# Changing an antibody Fv against sorbitol-6-phosphate 2-dehydrogenase

The target is sorbitol-6-phosphate 2-dehydrogenase from Enterobacteriaceae.

Target sequence, possibly one domain of the protein (its residues carry no prefix): MMQTWLNLAGKIIIVTGGTSGIGYAIVEELLAQGANVQVVDIHAGEHNHDYQFWPTDISCAQQVNNTVAQIIQHFGRIDGLVNNAGVNFPRLW

Starting Fv (heavy chain H: and light chain L:, each numbered sequentially): VH: QVQLVQSGAEVKKPGASVKVSCKASGYTFTRLDINWVRQAPRQGLEWMGMIDPKNGNTRYAQKFKDRVTMTRDTSTSTVYMELSSLRSEDTAVYYCARELAKIPEGIIIGYWGQGTLVTVSS VL: DIVMTQTPLSLSVTPGQPASISCRSSESLLNSFGYNNLYWYLHKPGQPPQLLIYLVYYRASGVPDRFSGSGSGTDFTLKISRVEAEDVGVYYCMQSYSSTPTFGGGTKVEIK

This is the structural model for those sequences.
Amino acid sequence: MMQTWLNLAGKIIIVTGGTSGIGYAIVEELLAQGANVQVVDIHAGEHNHDYQFWPTDISCAQQVNNTVAQIIQHFGRIDGLVNNAGVNFPRLW
Amino acid sequence: QVQLVQSGAEVKKPGASVKVSCKASGYTFTRLDINWVRQAPRQGLEWMGMIDPKNGNTRYAQKFKDRVTMTRDTSTSTVYMELSSLRSEDTAVYYCARELAKIPEGIIIGYWGQGTLVTVSS
Amino acid sequence: DIVMTQTPLSLSVTPGQPASISCRSSESLLNSFGYNNLYWYLHKPGQPPQLLIYLVYYRASGVPDRFSGSGSGTDFTLKISRVEAEDVGVYYCMQSYSSTPTFGGGTKVEIK
């Protein structure tokens, strides 16, 4: 049974480092809540594939920032960002 | 683990049709697209088309659009490729292949079935 | 359709030596999202093709780090830093920038 507490259905959520480890667990939970998950990672992963994959070298902050900017441009908005990869996003505050 | 298991080899006469099956396992069938690629003897790889198993939507290479039909059965997690009006140049190994992941633009063909030899001879 | 041209058509390589395969596309593969839709596949005898490199640079799962890709726009290169016997087969580049993916003609790699 799917029970959405956080009103995430249809929300655009970006997760950096989302195809393995803790990042993937976050992606799984967001998908279960009905979010539109945008995953920024270097590898596509082998588990749940209900997300959109944005191939990016997450060890490179410039590439991650460029990818995030492109996601925002693509959707016209984002509703959340989970910085699981720990990338520095200068000037996002 | 992702597996794509295809139906066995077939021999057909010119003008006939062939329908190759591709049974998927190891992931949620409706989440990722299946592509079809063939290789004729002494030739390279040739993309034929793809199907979205969630809704059955297809896209075909222009070369094949009048002769190919791709379908799926979600209850058996199986896709099918049917090629009609067969000619000798359609002799090839036919592969189904799942995309690796969804990307904003483009296709990453990631996991391949074992291939199905279709021989067209008179 | 975008034409993909590979050179050389074949390579005969002494084990442990490097190999380099070139792929040129008839149009730029760089899309509006800033990545090039260029992929490398290895087709070993008796096996289906396998993905080696996606989006020019990224190794697929299980692919050894002796394989690397480079390039942008219309010119791309696959390098094998040290060829091993298991690397024998035909290498293909593929583009999916256009709505009809196309493959290069292939490069056969053999051990001499």

Every structure and effect on binding described here is a computed prediction, presumably a reasonable guess, and none has been measured.

## CDR-H3 and the neighbouring light chain

Q: Do asparagine in place of H:Arg98 and tryptophan in place of H:Ala101 raise, lower or preserve predicted binding?

A: They lower it sharply, so the starting Fv remains the working design. In CDR-H3, H:Arg98 grazes the target's His49 and H:Ala101 rests against its Phe53. The variant cannot be placed reliably on the target, so its contacts are unknown. An indole may be too large for a methyl group's space, though losing the arginine could also matter.

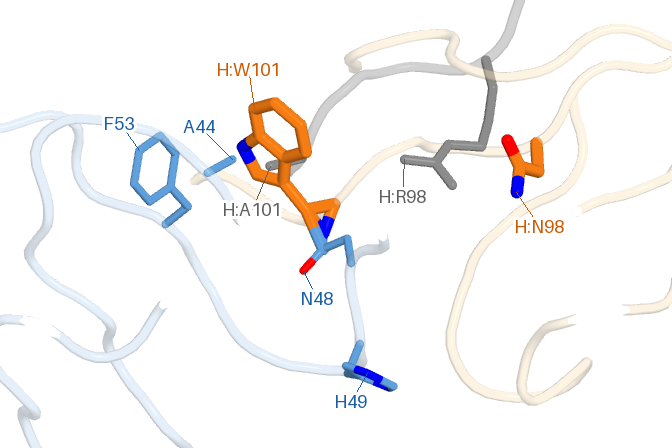
Tryptophan in place of H:Ala101 and asparagine in place of H:Arg98, with old side chains gray, new ones orange, and target Ala44, Asn48, His49 and Phe53 blue. Each close-up shows one of several predicted models, with close polar atoms joined by dashes; the text follows the consensus of the predictions, so the two can differ.

Q: Is the variant with aspartate in place of L:Gly34 and valine in place of L:Tyr54 predicted to bind more tightly than the working design?

A: No; predicted binding is far weaker, and no dependable complex emerges. L:Gly34 in CDR-L1 has no lasting target contact, but the framework residue L:Tyr54 hydrogen-bonds to the backbone of Ile42 and leans on Phe53. Valine lacks both the hydroxyl and the reach, which may explain the loss.

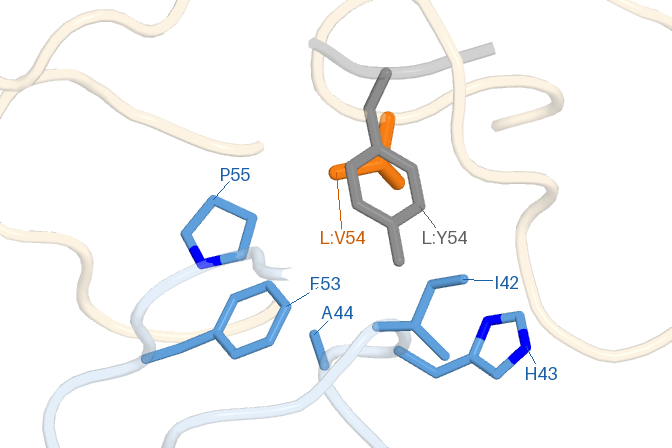
Valine in place of L:Tyr54, with target Ile42, His43, Ala44, Phe53 and Pro55.

Q: In which direction do leucine in place of H:Ile103 and tryptophan in place of L:Tyr58 push predicted binding?

A: Upward, and both changes enter the working design. Leucine keeps isoleucine's hydrophobic contact with Phe53 and Pro55, although the bond from its backbone to Gln52 goes. In CDR-L2, tryptophan covers Ile42 as tyrosine did, and elsewhere H:Tyr27 now meets Asn48. A better nonpolar fit is plausible, but neither change can be credited alone.

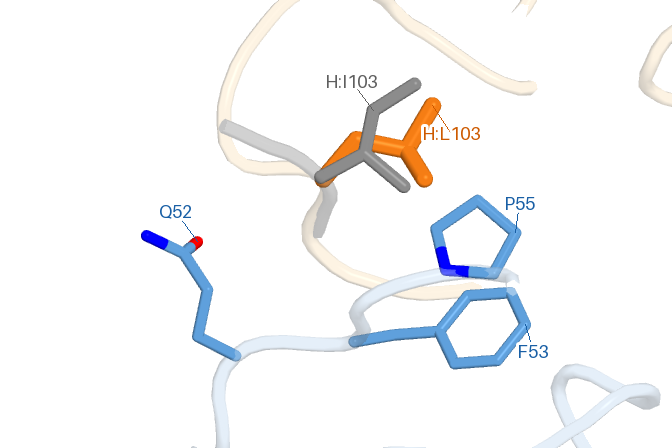
Leucine in place of H:Ile103, with target Gln52, Phe53 and Pro55.

## CDR-H1 and the target loop

Q: What happens to binding if we go with arginine in place of H:Tyr27 and asparagine in place of H:Arg31?

A: It is predicted to improve, and both changes are carried forward. H:Arg31 lay against His49 and Asp50; asparagine stays against Asp50 and hydrogen-bonds to it through its own backbone. The shorter side chain may let CDR-H1 settle closer. The gain comes even though H:Arg27 gives up tyrosine's contact with Asn48 and H:Arg98 loses its hydrogen bond there.

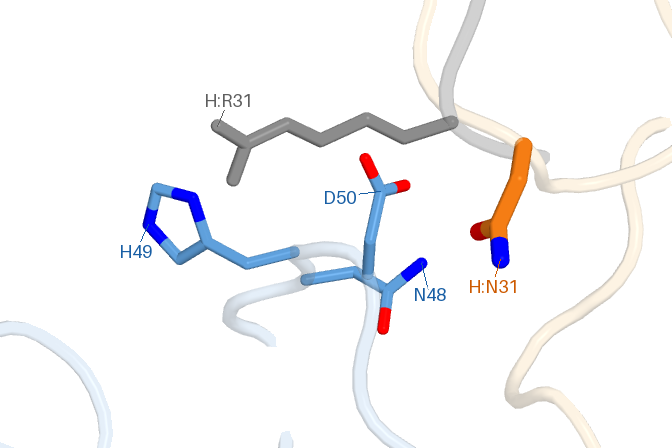
Asparagine in place of H:Arg31, with target Asn48, His49 and Asp50.

## Along and beside the target strand

Q: Do tyrosine in place of H:Ala101 and leucine in place of L:Phe33 raise, lower or preserve predicted binding?

A: They lower it greatly, leaving the binder's position uncertain. H:Ala101 sits against Phe53, and L:Phe33 in CDR-L1 against Trp54. Both large aromatics tried at H:101 accompany a steep loss, which suggests limited room, but leucine also removes a flat ring from beside Trp54.

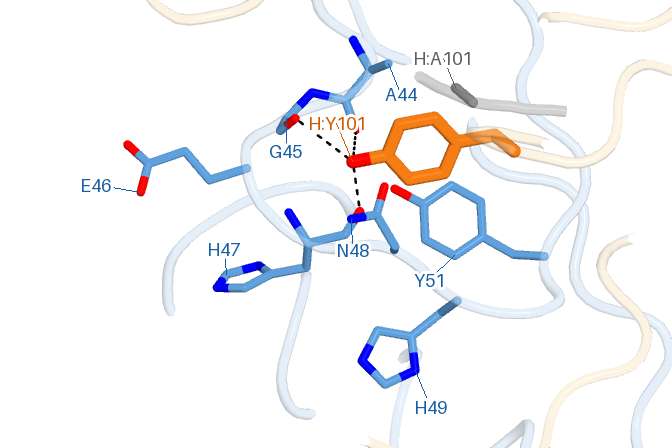
Tyrosine in place of H:Ala101, with target Ala44 through His49 and Tyr51.

Q: With tryptophan in place of H:Pro104 and serine in place of L:Tyr54, is tighter binding expected?

A: No; it is expected to be much weaker, with no trustworthy arrangement of the complex. H:Pro104 nestles against Gln52 and Trp54, and its ring probably stiffens CDR-H3. In the working design, L:Tyr54 now touches Ala44 and bonds to its backbone. Serine has a hydroxyl too, but is probably too short to deliver it.

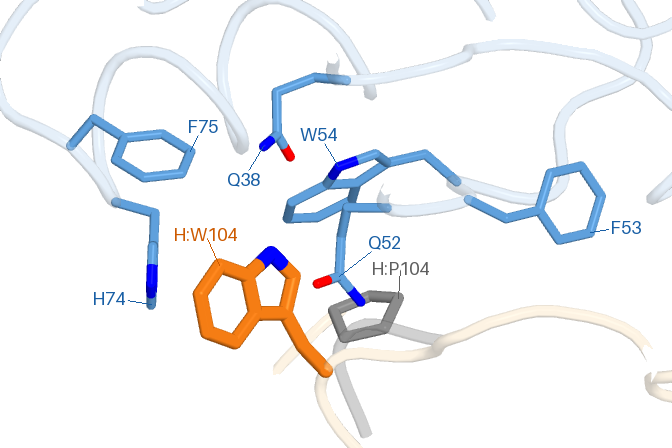
Tryptophan in place of H:Pro104, with target residues including Gln52, Phe53, Trp54 and His74.

Q: In which direction do aspartate in place of H:Leu103 and tyrosine in place of H:Pro104 push modelled binding?

A: Steeply downward, and the new contacts cannot be read with confidence. Aspartate would bring a charge to the nonpolar patch of Phe53 and Pro55 that leucine covers, where shedding water is costly. Tyrosine would replace a compact, rigid proline with a bulky ring. Either could be responsible.

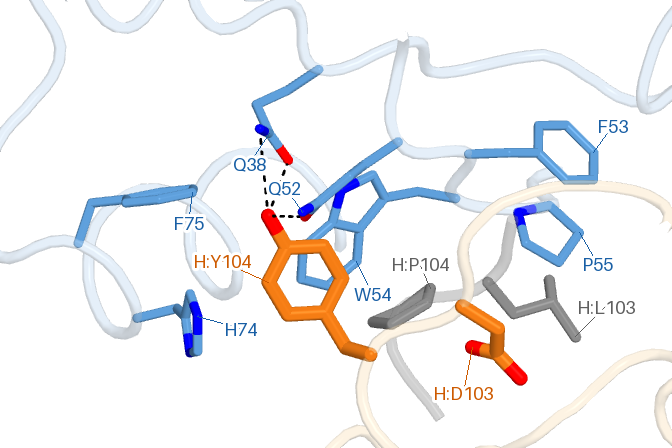
Tyrosine in place of H:Pro104 and aspartate in place of H:Leu103, with target residues including Gln52, Phe53, Trp54 and Pro55.

Q: What happens if we go with phenylalanine in place of H:Tyr111 and arginine in place of L:Tyr54?

A: Predicted binding gets far weaker, and the binder finds no convincing placement. H:Tyr111, at the end of CDR-H3, only brushes Glu46, and phenylalanine keeps its ring. Suspicion therefore falls more on arginine, a flexible, charged substitute for the tyrosine held against Ala44.

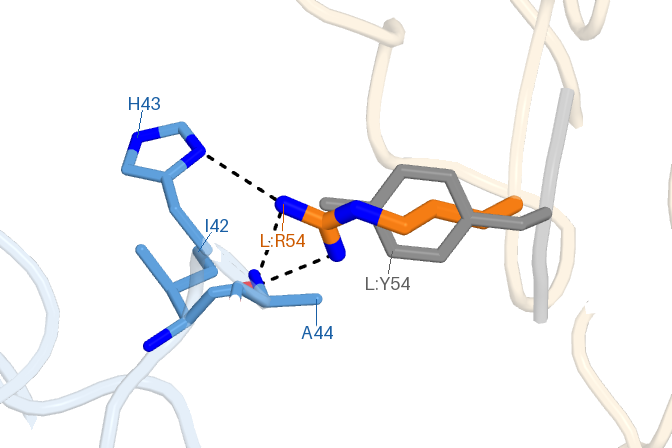
Arginine in place of L:Tyr54, with target Ile42, His43 and Ala44.

## The surrounding loops and helix

Q: Do histidine in place of H:Lys54 and glutamine in place of L:Phe33 raise, lower or preserve predicted binding?

A: They lower it. H:Lys54 in CDR-H2 forms a salt bridge with Asp50, whereas the shorter, mostly neutral histidine makes no stable contact. Glutamine merely skims Trp54 and Gln70, where phenylalanine pressed against Trp54, and H:Pro104 leaves Gln52. H:Val2 reaches Asn48 and the H:Leu103 backbone bonds to Gln52, apparently without making up the loss.

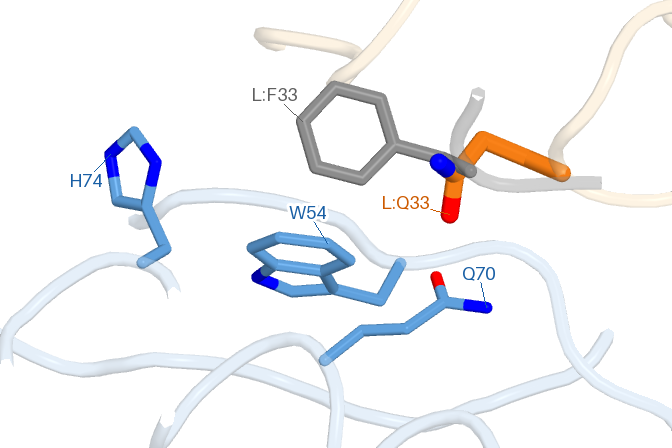
Glutamine in place of L:Phe33, with target Trp54, Gln70 and His74.

Q: Does the variant with arginine in place of H:Thr30 and lysine in place of H:Tyr111 bind more tightly than the working design?

A: No, predicted binding is essentially unchanged, and neither change is kept. H:Thr30 in CDR-H1 only grazes Asn48 and Asp50, as H:Tyr111 does Glu46. Neither new side chain engages the target steadily, so positive charge near an acid seems insufficient by itself. H:Thr28 gains contact with Asn48, while H:Asn31 loses its bond to Asp50.

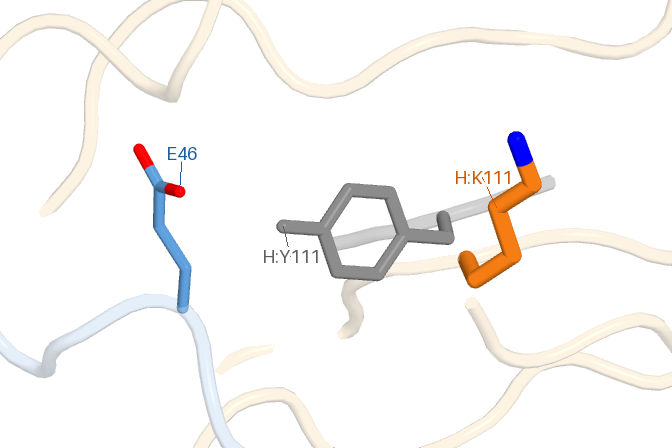
Lysine in place of H:Tyr111, with target Glu46.

Q: In which direction do tyrosine in place of L:Phe33 and phenylalanine in place of L:Tyr54 push computed binding?

A: Far downward. L:Tyr33 keeps Trp54, touches and hydrogen-bonds to His74, and bonds through its backbone to Gln70. L:Phe54, however, loses the bond to Ala44 and lies against Phe53 instead. H:Leu32 also leaves Asn48, and L:Tyr35 leaves Pro55. A large loss despite the added bonds suggests that the hydroxyl of L:Tyr54 matters, although this trial does not isolate it.

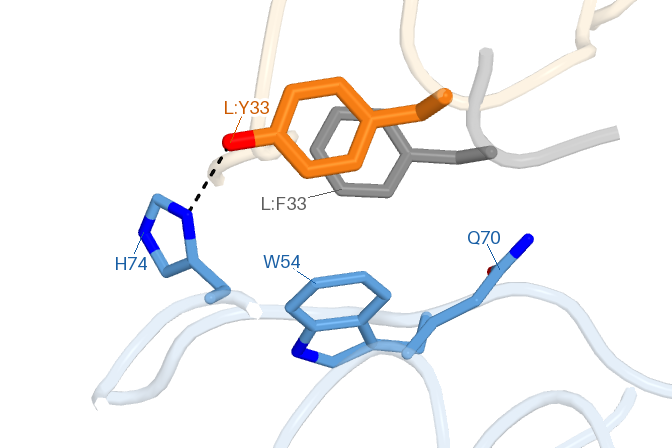
Tyrosine in place of L:Phe33, with target Trp54, Gln70 and His74.

Q: What happens with tryptophan in place of L:Phe33 and phenylalanine in place of L:Tyr54?

A: Predicted binding again gets much weaker, this time without a reliable structure. Tryptophan might crowd Trp54, but the feature shared with the previous trial is the missing hydroxyl that bonded to Ala44, making that the simpler explanation.

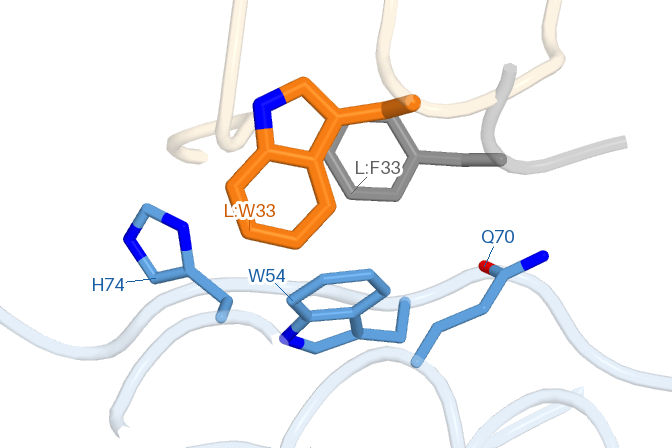
Tryptophan in place of L:Phe33, with target Trp54, Gln70 and His74.

Q: Do threonine in place of H:Asn31 and phenylalanine in place of H:Leu100 raise, lower or preserve predicted binding?

A: They preserve it, and the working design stays as it is. Threonine retains the backbone bond to Asp50 and also bonds to it through its side chain. In CDR-H3, phenylalanine rests on Ala44 as leucine did. Both sites seem to tolerate a similar kind of residue, small and polar at H:31 and hydrophobic at H:100.

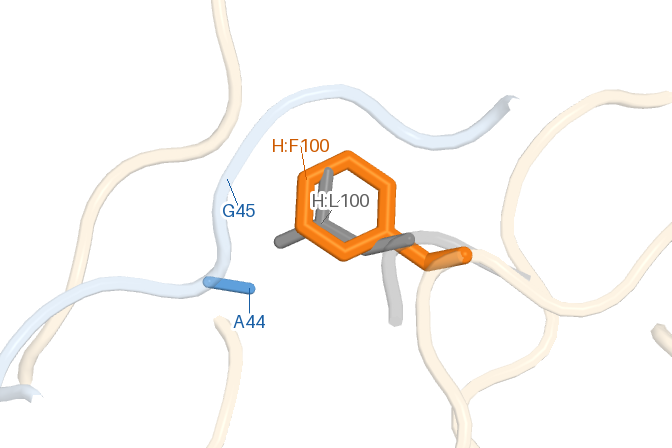
Phenylalanine in place of H:Leu100, with target Ala44 and Gly45.

Q: With tyrosine in place of H:Leu32 and tyrosine in place of L:Trp58, is tighter binding predicted?

A: No; predicted binding is weaker. H:Tyr32 keeps leucine's contact with Asn48, reaches His47, and bonds to the backbones of His47 and His49; H:Thr28 also meets Asn48. Yet H:Asn31 loses its bond to Asp50, and L:Tyr58 covers only Ile42 where the broader tryptophan also covered His43. New hydrogen bonds may not repay the contacts given up.

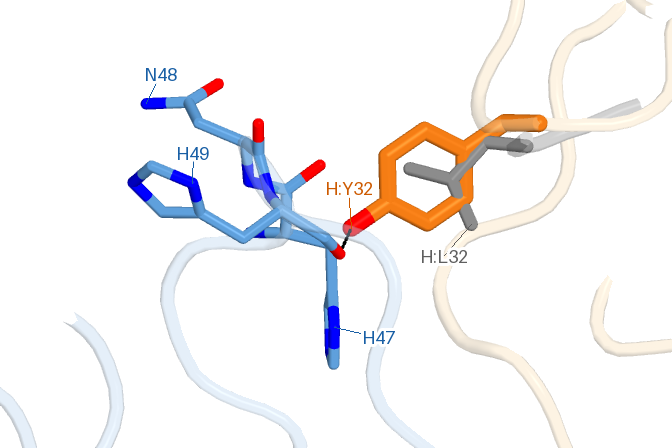
Tyrosine in place of H:Leu32, with target His47, Asn48 and His49.

## From Ala44 to Pro55

Q: In which direction do isoleucine in place of H:Leu103 and leucine in place of L:Tyr54 push predicted binding?

A: Sharply downward, with the geometry of the complex left in doubt. Isoleucine branches closer to the backbone and may fit Phe53 and Pro55 less well, but the starting Fv accommodated it. The likelier cause is L:Leu54, whose side chain cannot hydrogen-bond to Ala44.

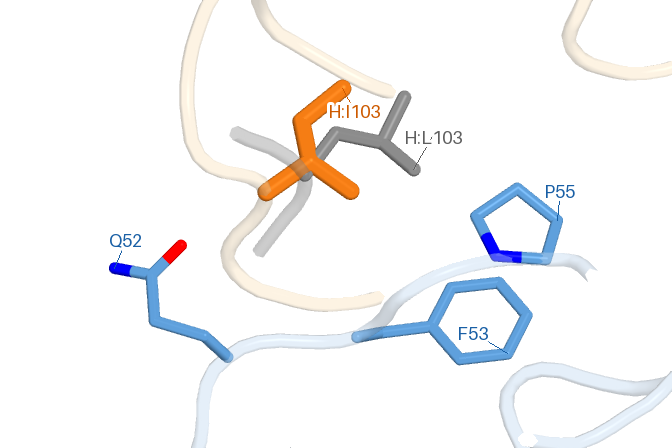
Isoleucine in place of H:Leu103, with target Gln52, Phe53 and Pro55.

Q: What happens if we go with tyrosine in place of H:Arg27 and asparagine in place of H:Asp33?

A: Predicted binding improves greatly, and both changes join the working design. The restored tyrosine lies against Asn48, which arginine did not hold. H:Arg98 bonds to Asn48 again, and H:Asn31 trades its bond to Asp50 for a bond to the Asn48 backbone and contact with His49. H:Leu100 leaves Ala44, and H:Ala101 leaves Phe53.

Neither residue at H:33 touches the target steadily, so contacts do not explain its role. Removing a negative charge may help indirectly, by reshaping CDR-H1 or easing the approach to an acidic target loop.

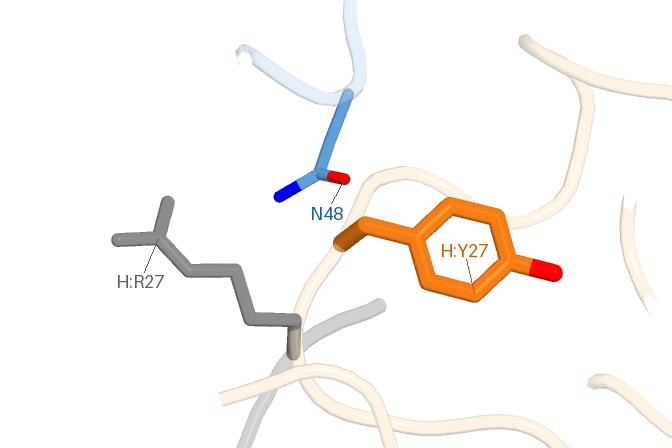
Tyrosine in place of H:Arg27, with target Asn48.

Q: Do arginine in place of H:Lys54 and asparagine in place of L:Ser61 raise, lower or preserve predicted binding?

A: They preserve it, and neither is adopted. Arginine maintains the salt bridge with Asp50. In CDR-L2, L:61 bonds to Glu46 through its backbone, so asparagine can do the same, and its added contact with Glu46 brings no evident benefit.

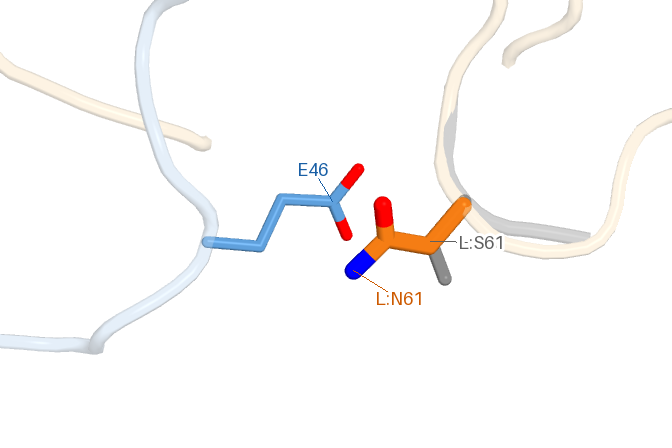
Asparagine in place of L:Ser61, with target Glu46.

Q: Does the variant with arginine in place of H:Asn31 and isoleucine in place of H:Leu103 bind more tightly than the working design?

A: No; predicted binding is far weaker. Arginine touches Asp50 but loses His49 and the bond to the Asn48 backbone, and H:Tyr27 and H:Arg98 also release Asn48. Isoleucine keeps Phe53 but loses Pro55. H:Leu100 shifts from Glu46 to Ala44, H:Ala101 regains Phe53, and the L:Phe33 backbone bonds to Gln70. These contacts seem a poor exchange for the hold on Asn48 and Pro55.

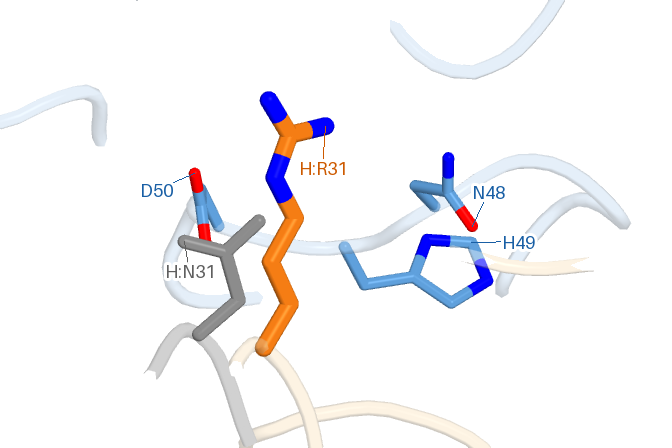
Arginine in place of H:Asn31, with target Asn48, His49 and Asp50.

## The whole interface

The best design overall: VH: QVQLVQSGAEVKKPGASVKVSCKASGYTFTNLNINWVRQAPRQGLEWMGMIDPKNGNTRYAQKFKDRVTMTRDTSTSTVYMELSSLRSEDTAVYYCARELAKLPEGIIIGYWGQGTLVTVSS VL: DIVMTQTPLSLSVTPGQPASISCRSSESLLNSFGYNNLYWYLHKPGQPPQLLIYLVYWRASGVPDRFSGSGSGTDFTLKISRVEAEDVGVYYCMQSYSSTPTFGGGTKVEIK

It has asparagine in place of H:Arg31, asparagine in place of H:Asp33, leucine in place of H:Ile103 and tryptophan in place of L:Tyr58. It is predicted to bind far better than the starting Fv, and its interface is modelled with confidence.

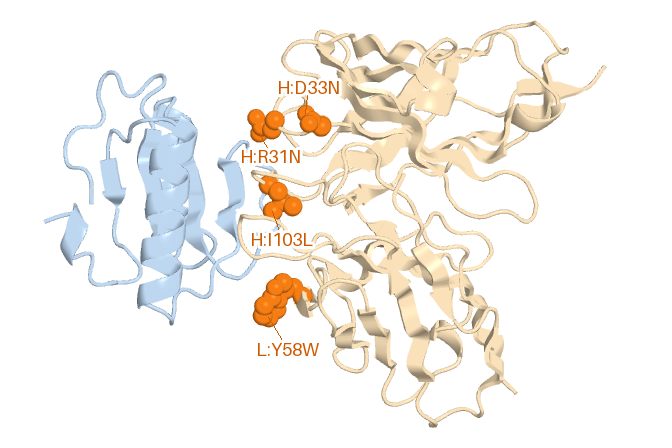
The final complex, with the target pale blue, the binder pale orange and the side chains that differ from the start as orange spheres.

Because all changes came in pairs, what this target wants at each position is an inference. Along the strand, the predictions favor backbone pairing between H:Lys102 and Phe53, surrounded by nonpolar side chains: H:Leu103 on Phe53 and Pro55, H:Pro104 on Gln52 and Trp54, L:Phe33 on Trp54 and Gln70, and L:Tyr35 and L:Leu55 on Pro55.

Along the loop, they favor a broad aromatic at L:58 over Ile42 and His43 and, most consistently, tyrosine at L:54 bonded to the Ala44 backbone. They also favor enclosing Asn48 with H:Tyr27, H:Leu32, H:Arg98 and a small polar residue at H:31, with neutral asparagine at H:33 and lysine or arginine at H:54 facing Asp50.

The predictions argue against replacing L:Tyr54, even with phenylalanine, and against large aromatics at H:101 or H:104, a negative charge at H:103, or giving up the salt bridge to Asp50.